# Fitting a minibinder to an antibiotic biosynthesis monooxygenase

The surface this binder covers consists of a short helix, the loop leading into it, and a neighbouring strand with its own loop. It belongs to an antibiotic biosynthesis monooxygenase from a Deltaproteobacteria bacterium. The binder is a three-helix protein of 80 residues that presents its first two helices to the target.

Target sequence: MANEKAVLFIGANRPIVGREAEAMALWSETGAWLESQQKAGWFARWDGFWLTPHGGDMNSAFTCYGDRAKLDEWRRTDAFEAWVFRASTCLSDLGVIPGVSYAAASETMARRASAVGANR

Starting binder sequence: SSIVEKAADFLLRLFARFAKQAREEPGQAPDAAAILRQLIAELERSARGRGAMTPSVRRKIAEAKRRLASLEERIRRRNQ

Predicted starting complex, target first:
């Protein structure tokens, strides 16, 4: 089973005013790009979504699930940095944020509880 | 083609995906419609602001607006 415990969250606010077409063009290309990066082995799974208009700024995100070390390495590739640069020219407040999946966090808590019990 | 033309093409593809999702999961239809309405407005604003409302772009935006109106009407009927 592929390791999906670590997360890389790639989120942005609304497109920069005047650069909306560029943001949409980027989105139109990003799915194929993420698919190619997954097939290259940088992560096991990804998803993307737009947030429904909600009065706040956050509008869209992609999540990539995989191994922590591989995701950290991927962030430093030329391909990833090129995508981030392009995104920063058309999406406001772009964030690239590492995290842990809910399933991995829950599993860690269960292991810790078992370990404490075993050490009694 | 121009960046606005590419964006319009993406918008229509996204519409097809969201419309399918809305039929399969009717509870998501209002959220999908709201997202699409915002994206159409943003694309139209960008196209006008850069003088890129070509006949082709205008037709694609009009088509997206027609599909949105159809989706919104379906939502209203389900809420009756």
């Amino acid at each position: 089973m592929a390791n999906e415990k670590a997360v890389l969250f790639i989120g942005a606010n609304r497109p920069i005013v005047g650069r909306e077409a560029e943001a949409m063009a980027l989105w139109s290309e990003t799915g194929a790009w993420l698919e190619s990066q997954q097939k290259a082995g940088w992560f096991a799974r990804w998803d993307g979504f737009w947030l429904t208009p909600h009065g706040g700024d956050m509008n869209s995100a992609f999540t990539c699930y995989g191994d922590r070390a591989k995701l950290d390495e991927w962030r430093r590739t030329d391909a990833f940095e090129a995508w981030v640069f392009r995104a920063s020219t058309c999406l406001s407040d772009l964030g690239v944020i590492p995290g842990v999946s809910y399933a991995a966090a829950s599993e860690t808590m269960a292991r810790r509880a078992s370990a404490v019990g075993a050490n009694r | 083609s121009s960046i606005v033309e590419k964006a319009a093409d993406f918008l229509l593809r996204l519409f097809a995906r969201f419309a399918k999702q809305a039929r399969e999961e009717p509870g998501q239809a209002p959220d999908a419609a709201a997202i699409l309405r915002q994206l159409i407005a943003e694309l139209e604003r960008s196209a006008r602001g850069r003088g890129a409302m070509t006949p082709s772009v205008r037709r694609k935006i009009a088509e997206a607006k027609r599909r949105l109106a159809s989706l919104e009407e379906r939502i209203r009927r389900r809420n009756q």

All structures and outcomes here are predictions from a structural model, plausible but unverified by experiment.

On the target, Met24, Trp27 and Trp50 form a hydrophobic patch, with the charged residues Arg14, Arg19, Glu20 and Glu22 to one side. Each variant makes one swap in the binder and is compared with the current lead, the best design so far, which at first is the starting sequence.

## The end of helix 2 and the outlying helix 3

The first variant has glutamate in place of Arg50, and the modelled interface deteriorates. Arg50, on binder helix 2, forms a salt bridge with the target's Glu22, although it also sits near the like charge of Arg19. With glutamate there, the model cannot place the binder reliably. Reversing the charge probably turns the attraction to Glu22 into repulsion, outweighing any benefit near Arg19.

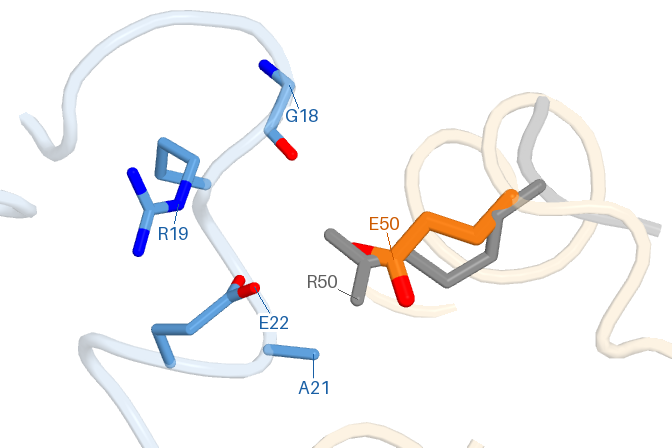
Glutamate (orange) in place of Arg50 (gray), laid onto the earlier design's pose, with the target's Gly18, Arg19, Ala21 and Glu22 in blue. These views use one predicted model apiece and draw its polar contacts as dashes; the discussion ignores those that don't recur across predictions.

Leucine in place of Arg67 is predicted to be tolerated, with no real gain or loss. Neither side chain makes a lasting contact with the target from this position on helix 3, which presumably explains why such a different chemistry matters so little. The starting design remains the current lead.

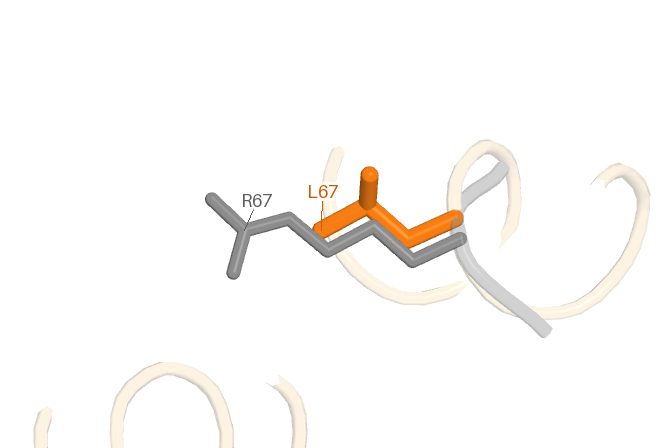
Leucine in place of Arg67, with no target residue near enough to be drawn.

## The middle of helix 2

With histidine in place of Ala34, the modelled interface deteriorates. The alanine rests against Pro53 in a target loop, whereas the variant has no dependable binding arrangement. A methyl group suits close approach to a proline ring, and the larger, more polar histidine may simply not fit.

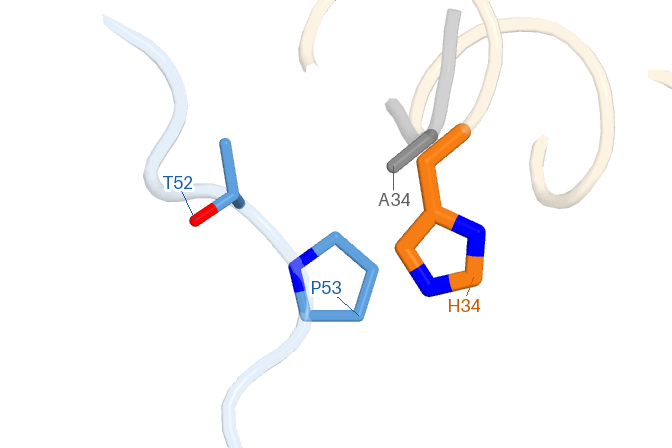
Histidine in place of Ala34, beside the target's Thr52 and Pro53.

Tyrosine in place of Leu39 is predicted to be damaging. Leucine nestles against the target's Met24 and Trp27, and once it is replaced the docking becomes uncertain. Aromatic residues often pair well with tryptophan, but here a rigid ring tipped with a hydroxyl may be hard to bury.

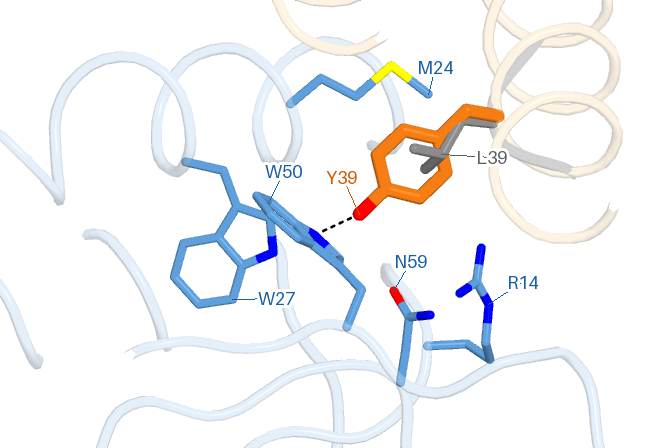
Tyrosine in place of Leu39, with the target's Arg14, Met24, Trp27, Trp50 and Asn59.

Putting lysine in place of Glu42 makes the modelled interface deteriorate sharply. The glutamate forms a salt bridge with the target's Arg14 and lies against Glu20. The variant cannot be positioned with confidence, plausibly because it breaks that bridge and brings a positive charge toward the arginine.

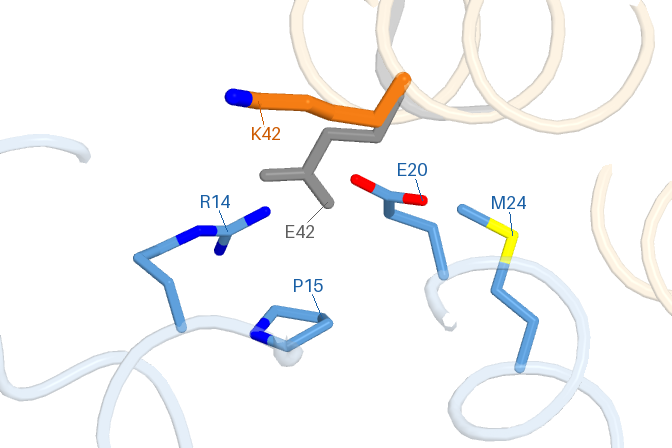
Lysine in place of Glu42, overlaid on the earlier design's pose near the target's Arg14, Pro15, Glu20 and Met24.

The next variant has methionine in place of Glu42, and the modelled interface improves. The salt bridge to the target's Arg14 disappears, but methionine keeps the contact with Glu20 and adds one with Pro15. The bridge is therefore dispensable. Between oppositely charged neighbours, a flexible, neutral chain can probably pack well without repelling either. This variant becomes the current lead.

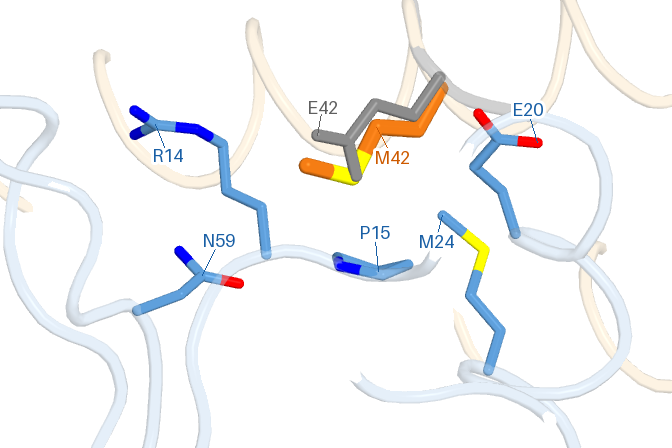
Methionine in place of Glu42, among the target's Arg14, Pro15, Glu20, Met24 and Asn59.

## The rim and the centre of the interface

Leucine in place of Gly49 leaves the modelled interface essentially unchanged. Glycine, near the end of helix 2, has no consistent contact with the target, and leucine only grazes its Gly18. There seems to be room at this rim but little surface to bury, and the swap is not kept.

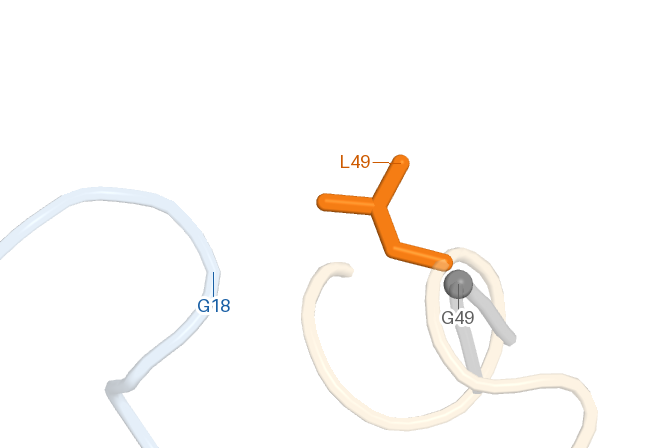
Leucine in place of Gly49, near the target's Gly18.

On helix 1, glutamate in place of Ala7 is predicted to be severely damaging. Ala7 fits against Ala21 and Met24 of the target helix, and the model finds no trustworthy arrangement for the variant. Such a snug, nonpolar spot probably offers neither space for a longer chain nor compensation for stripping water from a charge.

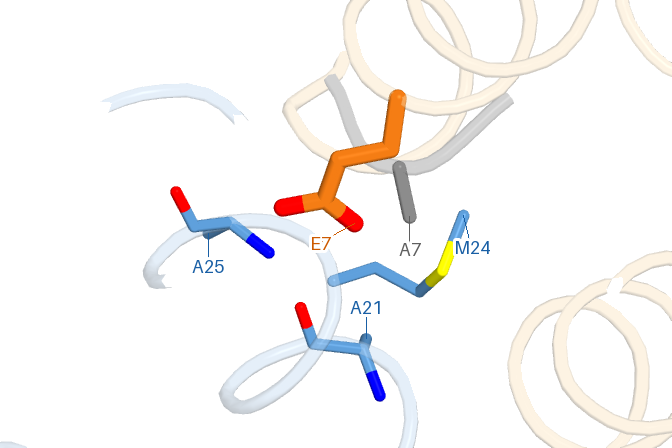
Glutamate in place of Ala7, facing the target's Ala21, Met24 and Ala25.

The modelled interface deteriorates with phenylalanine in place of Gln38. In the current lead, this helix 2 glutamine lies against the target's Pro53 and hydrogen-bonds to Asn59. Phenylalanine keeps only the proline contact. Nearby, the binder's Met42 gains the target's Trp27, while Leu39 loses Met24. The missing hydrogen bond is a likely cost, though the shifted packing may contribute.

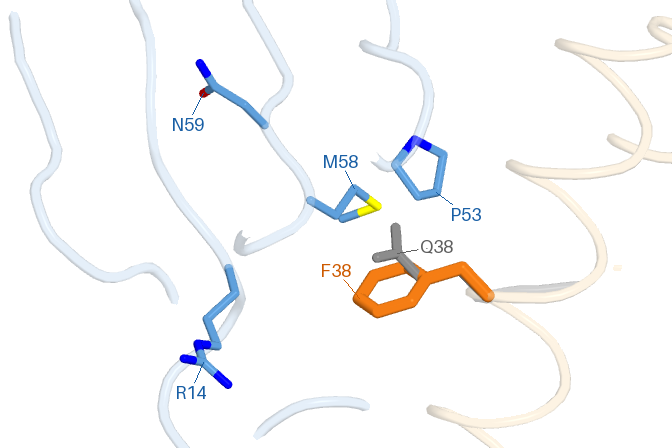
Phenylalanine in place of Gln38, with the target's Arg14, Pro53, Met58 and Asn59.

Histidine in place of Met42 is predicted to be damaging. Methionine's fit against the target's Pro15 and Glu20 gives way to a complex the model is unsure of. Histidine can also be neutral, so avoiding charge is probably not the whole story: methionine's flexibility and nonpolar surface seem to count too. Met42 stays.

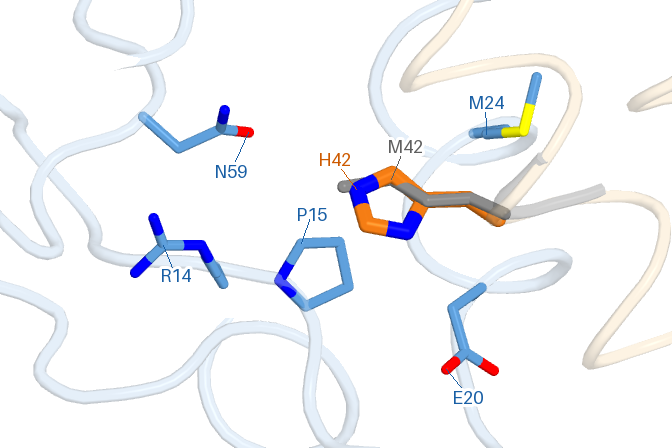
Histidine in place of Met42, surrounded by the target's Arg14, Pro15, Glu20, Met24 and Asn59.

## Helix 2 against the target helix and its entry loop

Glutamine in place of Arg50 is predicted to be tolerated, performing about as well as the current lead. A hydrogen bond to the target's Glu22 replaces the salt bridge. The binder's Ser46 also settles against Ala21 and hydrogen-bonds to its backbone, while Leu11 gains and Leu39 loses contact with the target's Met24. These changes appear to balance, and Arg50 is retained.

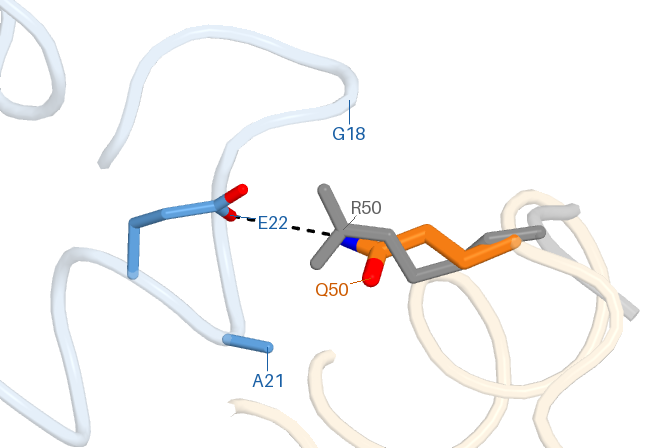
Glutamine in place of Arg50, near the target's Gly18, Ala21 and Glu22.

With tyrosine in place of Ser46, the modelled interface holds roughly steady. Serine only brushes the target's Gly18, Glu20 and Ala21, whereas tyrosine covers the stretch from Gly18 to Glu22 and hydrogen-bonds to Glu22. However, the binder loses the salt bridges from Arg45 to Glu20 and from Arg50 to Glu22. Arg50 instead bonds to the Gly18 backbone, close to the positive Arg19. The added surface apparently just offsets what it displaces, so the swap is not adopted.

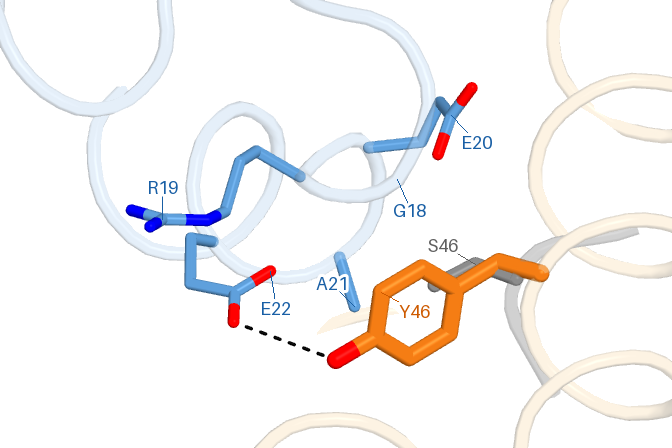
Tyrosine in place of Ser46, alongside target residues Gly18 through Glu22.

Methionine in place of Leu39 is predicted to be advantageous. Leucine touches the target's Met24 and Trp27, while methionine lies against Trp27 and Trp50. In addition, the binder's Met42 reaches Trp27 and its Arg50 hydrogen-bonds to the Gly18 backbone. An unbranched, pliable chain can probably follow the tryptophan surfaces in a way that neither leucine nor tyrosine can. The current lead now carries Met39 and Met42.

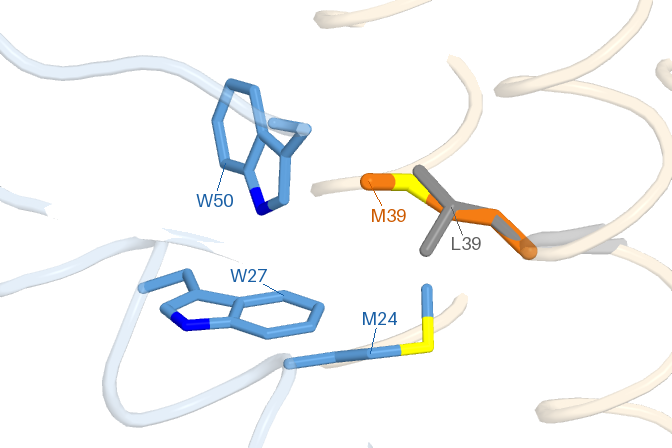
Methionine in place of Leu39, with the target's Met24, Trp27 and Trp50.

When the binder has aspartate in place of Ser46, the modelled interface improves greatly. Where serine makes only glancing contact, aspartate sits against the target's Gly18 and Glu20 and hydrogen-bonds to the backbone of Glu20 and Ala21. The hydrophobic packing adjusts too: the binder's Phe18 meets Trp50, and both Met39 and Met42 meet Met24, although Met42 leaves Trp27.

Charge alone would argue against this swap, since the target's Glu20 and Glu22 are close by. But Glu20 and Ala21 lie at the start of a helix, where backbone NH groups lack partners within the helix. A short carboxylate is well suited to capping them, which probably outweighs the repulsion and offers something tyrosine's broad coverage does not. Asp46 joins the two methionines in the current lead.

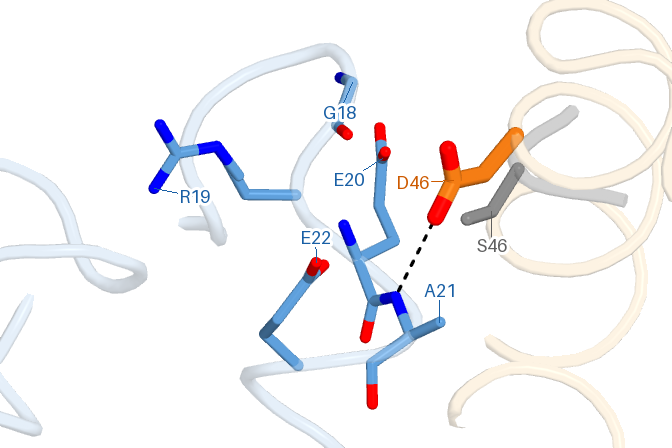
Aspartate in place of Ser46, beside the target's Gly18, Arg19, Glu20, Ala21 and Glu22.

Asparagine in place of Arg50 causes the modelled interface to deteriorate. Arginine now both hydrogen-bonds to the target's Gly18 backbone and pairs with Glu22, while asparagine scarcely reaches Gly18. The binder's Asp46 also loses its contact with Gly18, and a new one between binder Val4 and target Ala21 does not make up the difference. Asparagine looks too short to do arginine's work, and it lacks the charge.

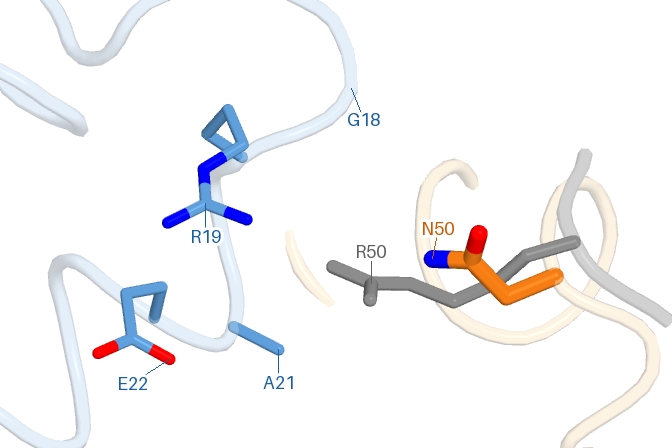
Asparagine in place of Arg50, near the target's Gly18, Arg19, Ala21 and Glu22.

## Where helices 1 and 2 meet the target's Ala21 and Glu22

Lysine in place of Ile3 is predicted to be damaging. Isoleucine, at the start of helix 1, covers the target's Ala21, Glu22 and Ala25. Lysine touches only Glu22 and forms no salt bridge with it. Losing the nonpolar fit against the alanines is the likely cost.

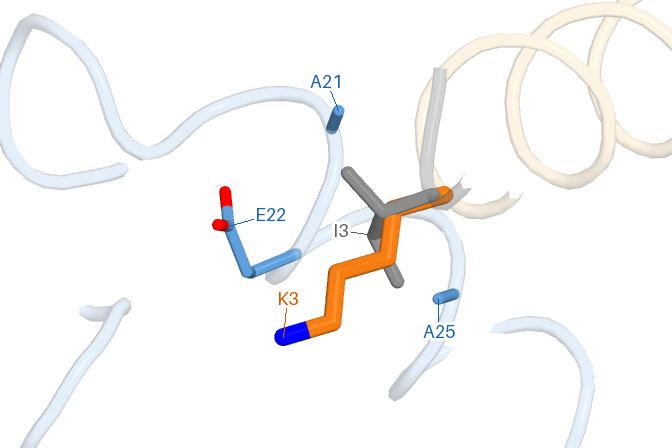
Lysine in place of Ile3, opposite the target's Ala21, Glu22 and Ala25.

Glutamine in place of Arg50 returns, now alongside Met39 and Asp46, and the modelled interface deteriorates. Arginine's links to the target's Gly18 and Glu22 are lost, and glutamine merely skims Ala21, without the hydrogen bond to Glu22 it made earlier. Easing the like-charge contact between binder Asp46 and target Glu22 does not compensate. Arginine may matter more here because it now also holds Gly18 and offsets the nearby negative charges. A swap tolerated in one background can be costly in another.

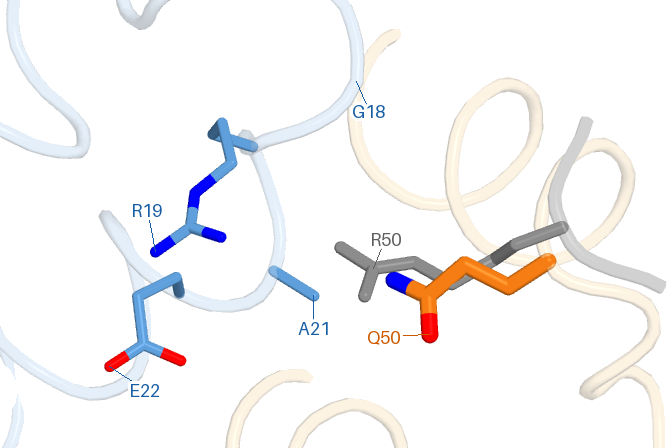
Glutamine in place of Arg50, with the target's Gly18, Arg19, Ala21 and Glu22.

With glutamate in place of Ile3, the prediction is a damaging swap. Like lysine, glutamate keeps the contact with the target's Glu22 but gives up Ala21 and Ala25. The binder's Val4 picks up Ala21, while its Phe18 loses Trp50. Since both charges fare poorly, the shared cause is probably the loss of isoleucine's hydrophobic packing.

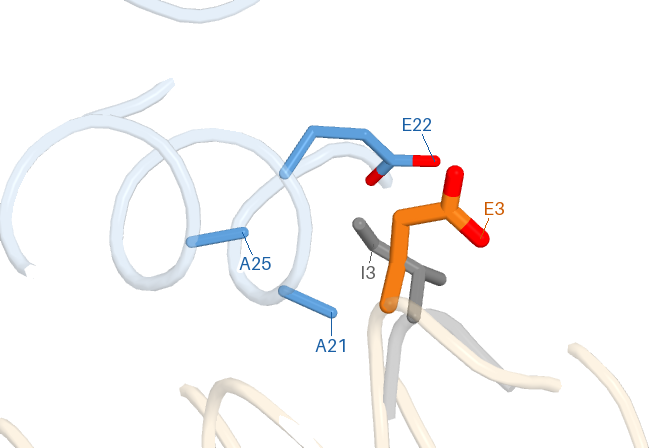
Glutamate in place of Ile3, opposite the target's Ala21, Glu22 and Ala25.

## What this target wants from a binder

The best design overall carries Met39, Met42 and Asp46. Its modelled interface is much improved over the start, and the model places it with confidence.

Final binder sequence: SSIVEKAADFLLRLFARFAKQAREEPGQAPDAAAILRQMIAMLERDARGRGAMTPSVRRKIAEAKRRLASLEERIRRRNQ

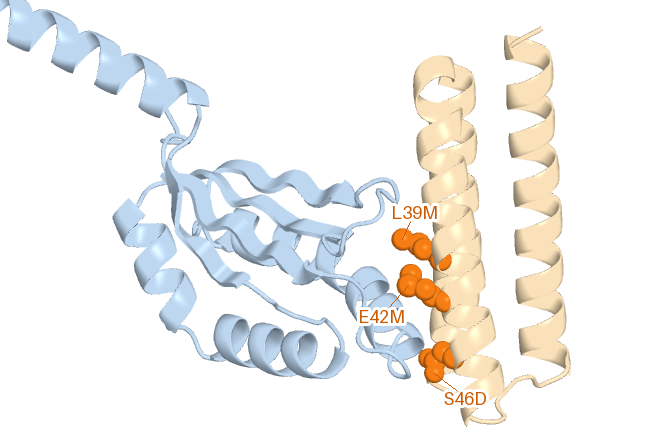
The whole final complex, with the target pale blue, the binder pale orange and the side chains that differ from the start as orange spheres.

The predictions favor a closely fitted hydrophobic centre. On helix 1, that means a nonpolar residue like Ile3 and a small one like Ala7 against the target helix. On helix 2, it means a small Ala34 against the target's Pro53, and flexible methionines at 39 and 42 spanning Trp50, Trp27, Met24 and Pro15. The binder's Phe10, Leu14, Phe18, Ile35 and Leu43 complete this centre, though no swap tests them.

Around the centre, the predictions favor precisely placed polar groups: Asp46 for the backbone at the start of the target helix, the long, positive Arg50 for Gly18 and Glu22, and Gln38 for Asn59. Also present but untested are the binder's Lys6 paired with Glu29, Arg45 paired with Glu20, and Asp31 bonded to Thr52.

The changes to avoid, on these predictions, are charges at binder positions 3 and 7, lysine at 42, and bulky rings at 34, 38, 39 or 42. Once Met39 and Asp46 are present, shorter neutral residues at 50 are disfavored too. Leucine at 49 or 67, at or beyond the rim, is expected to make little difference.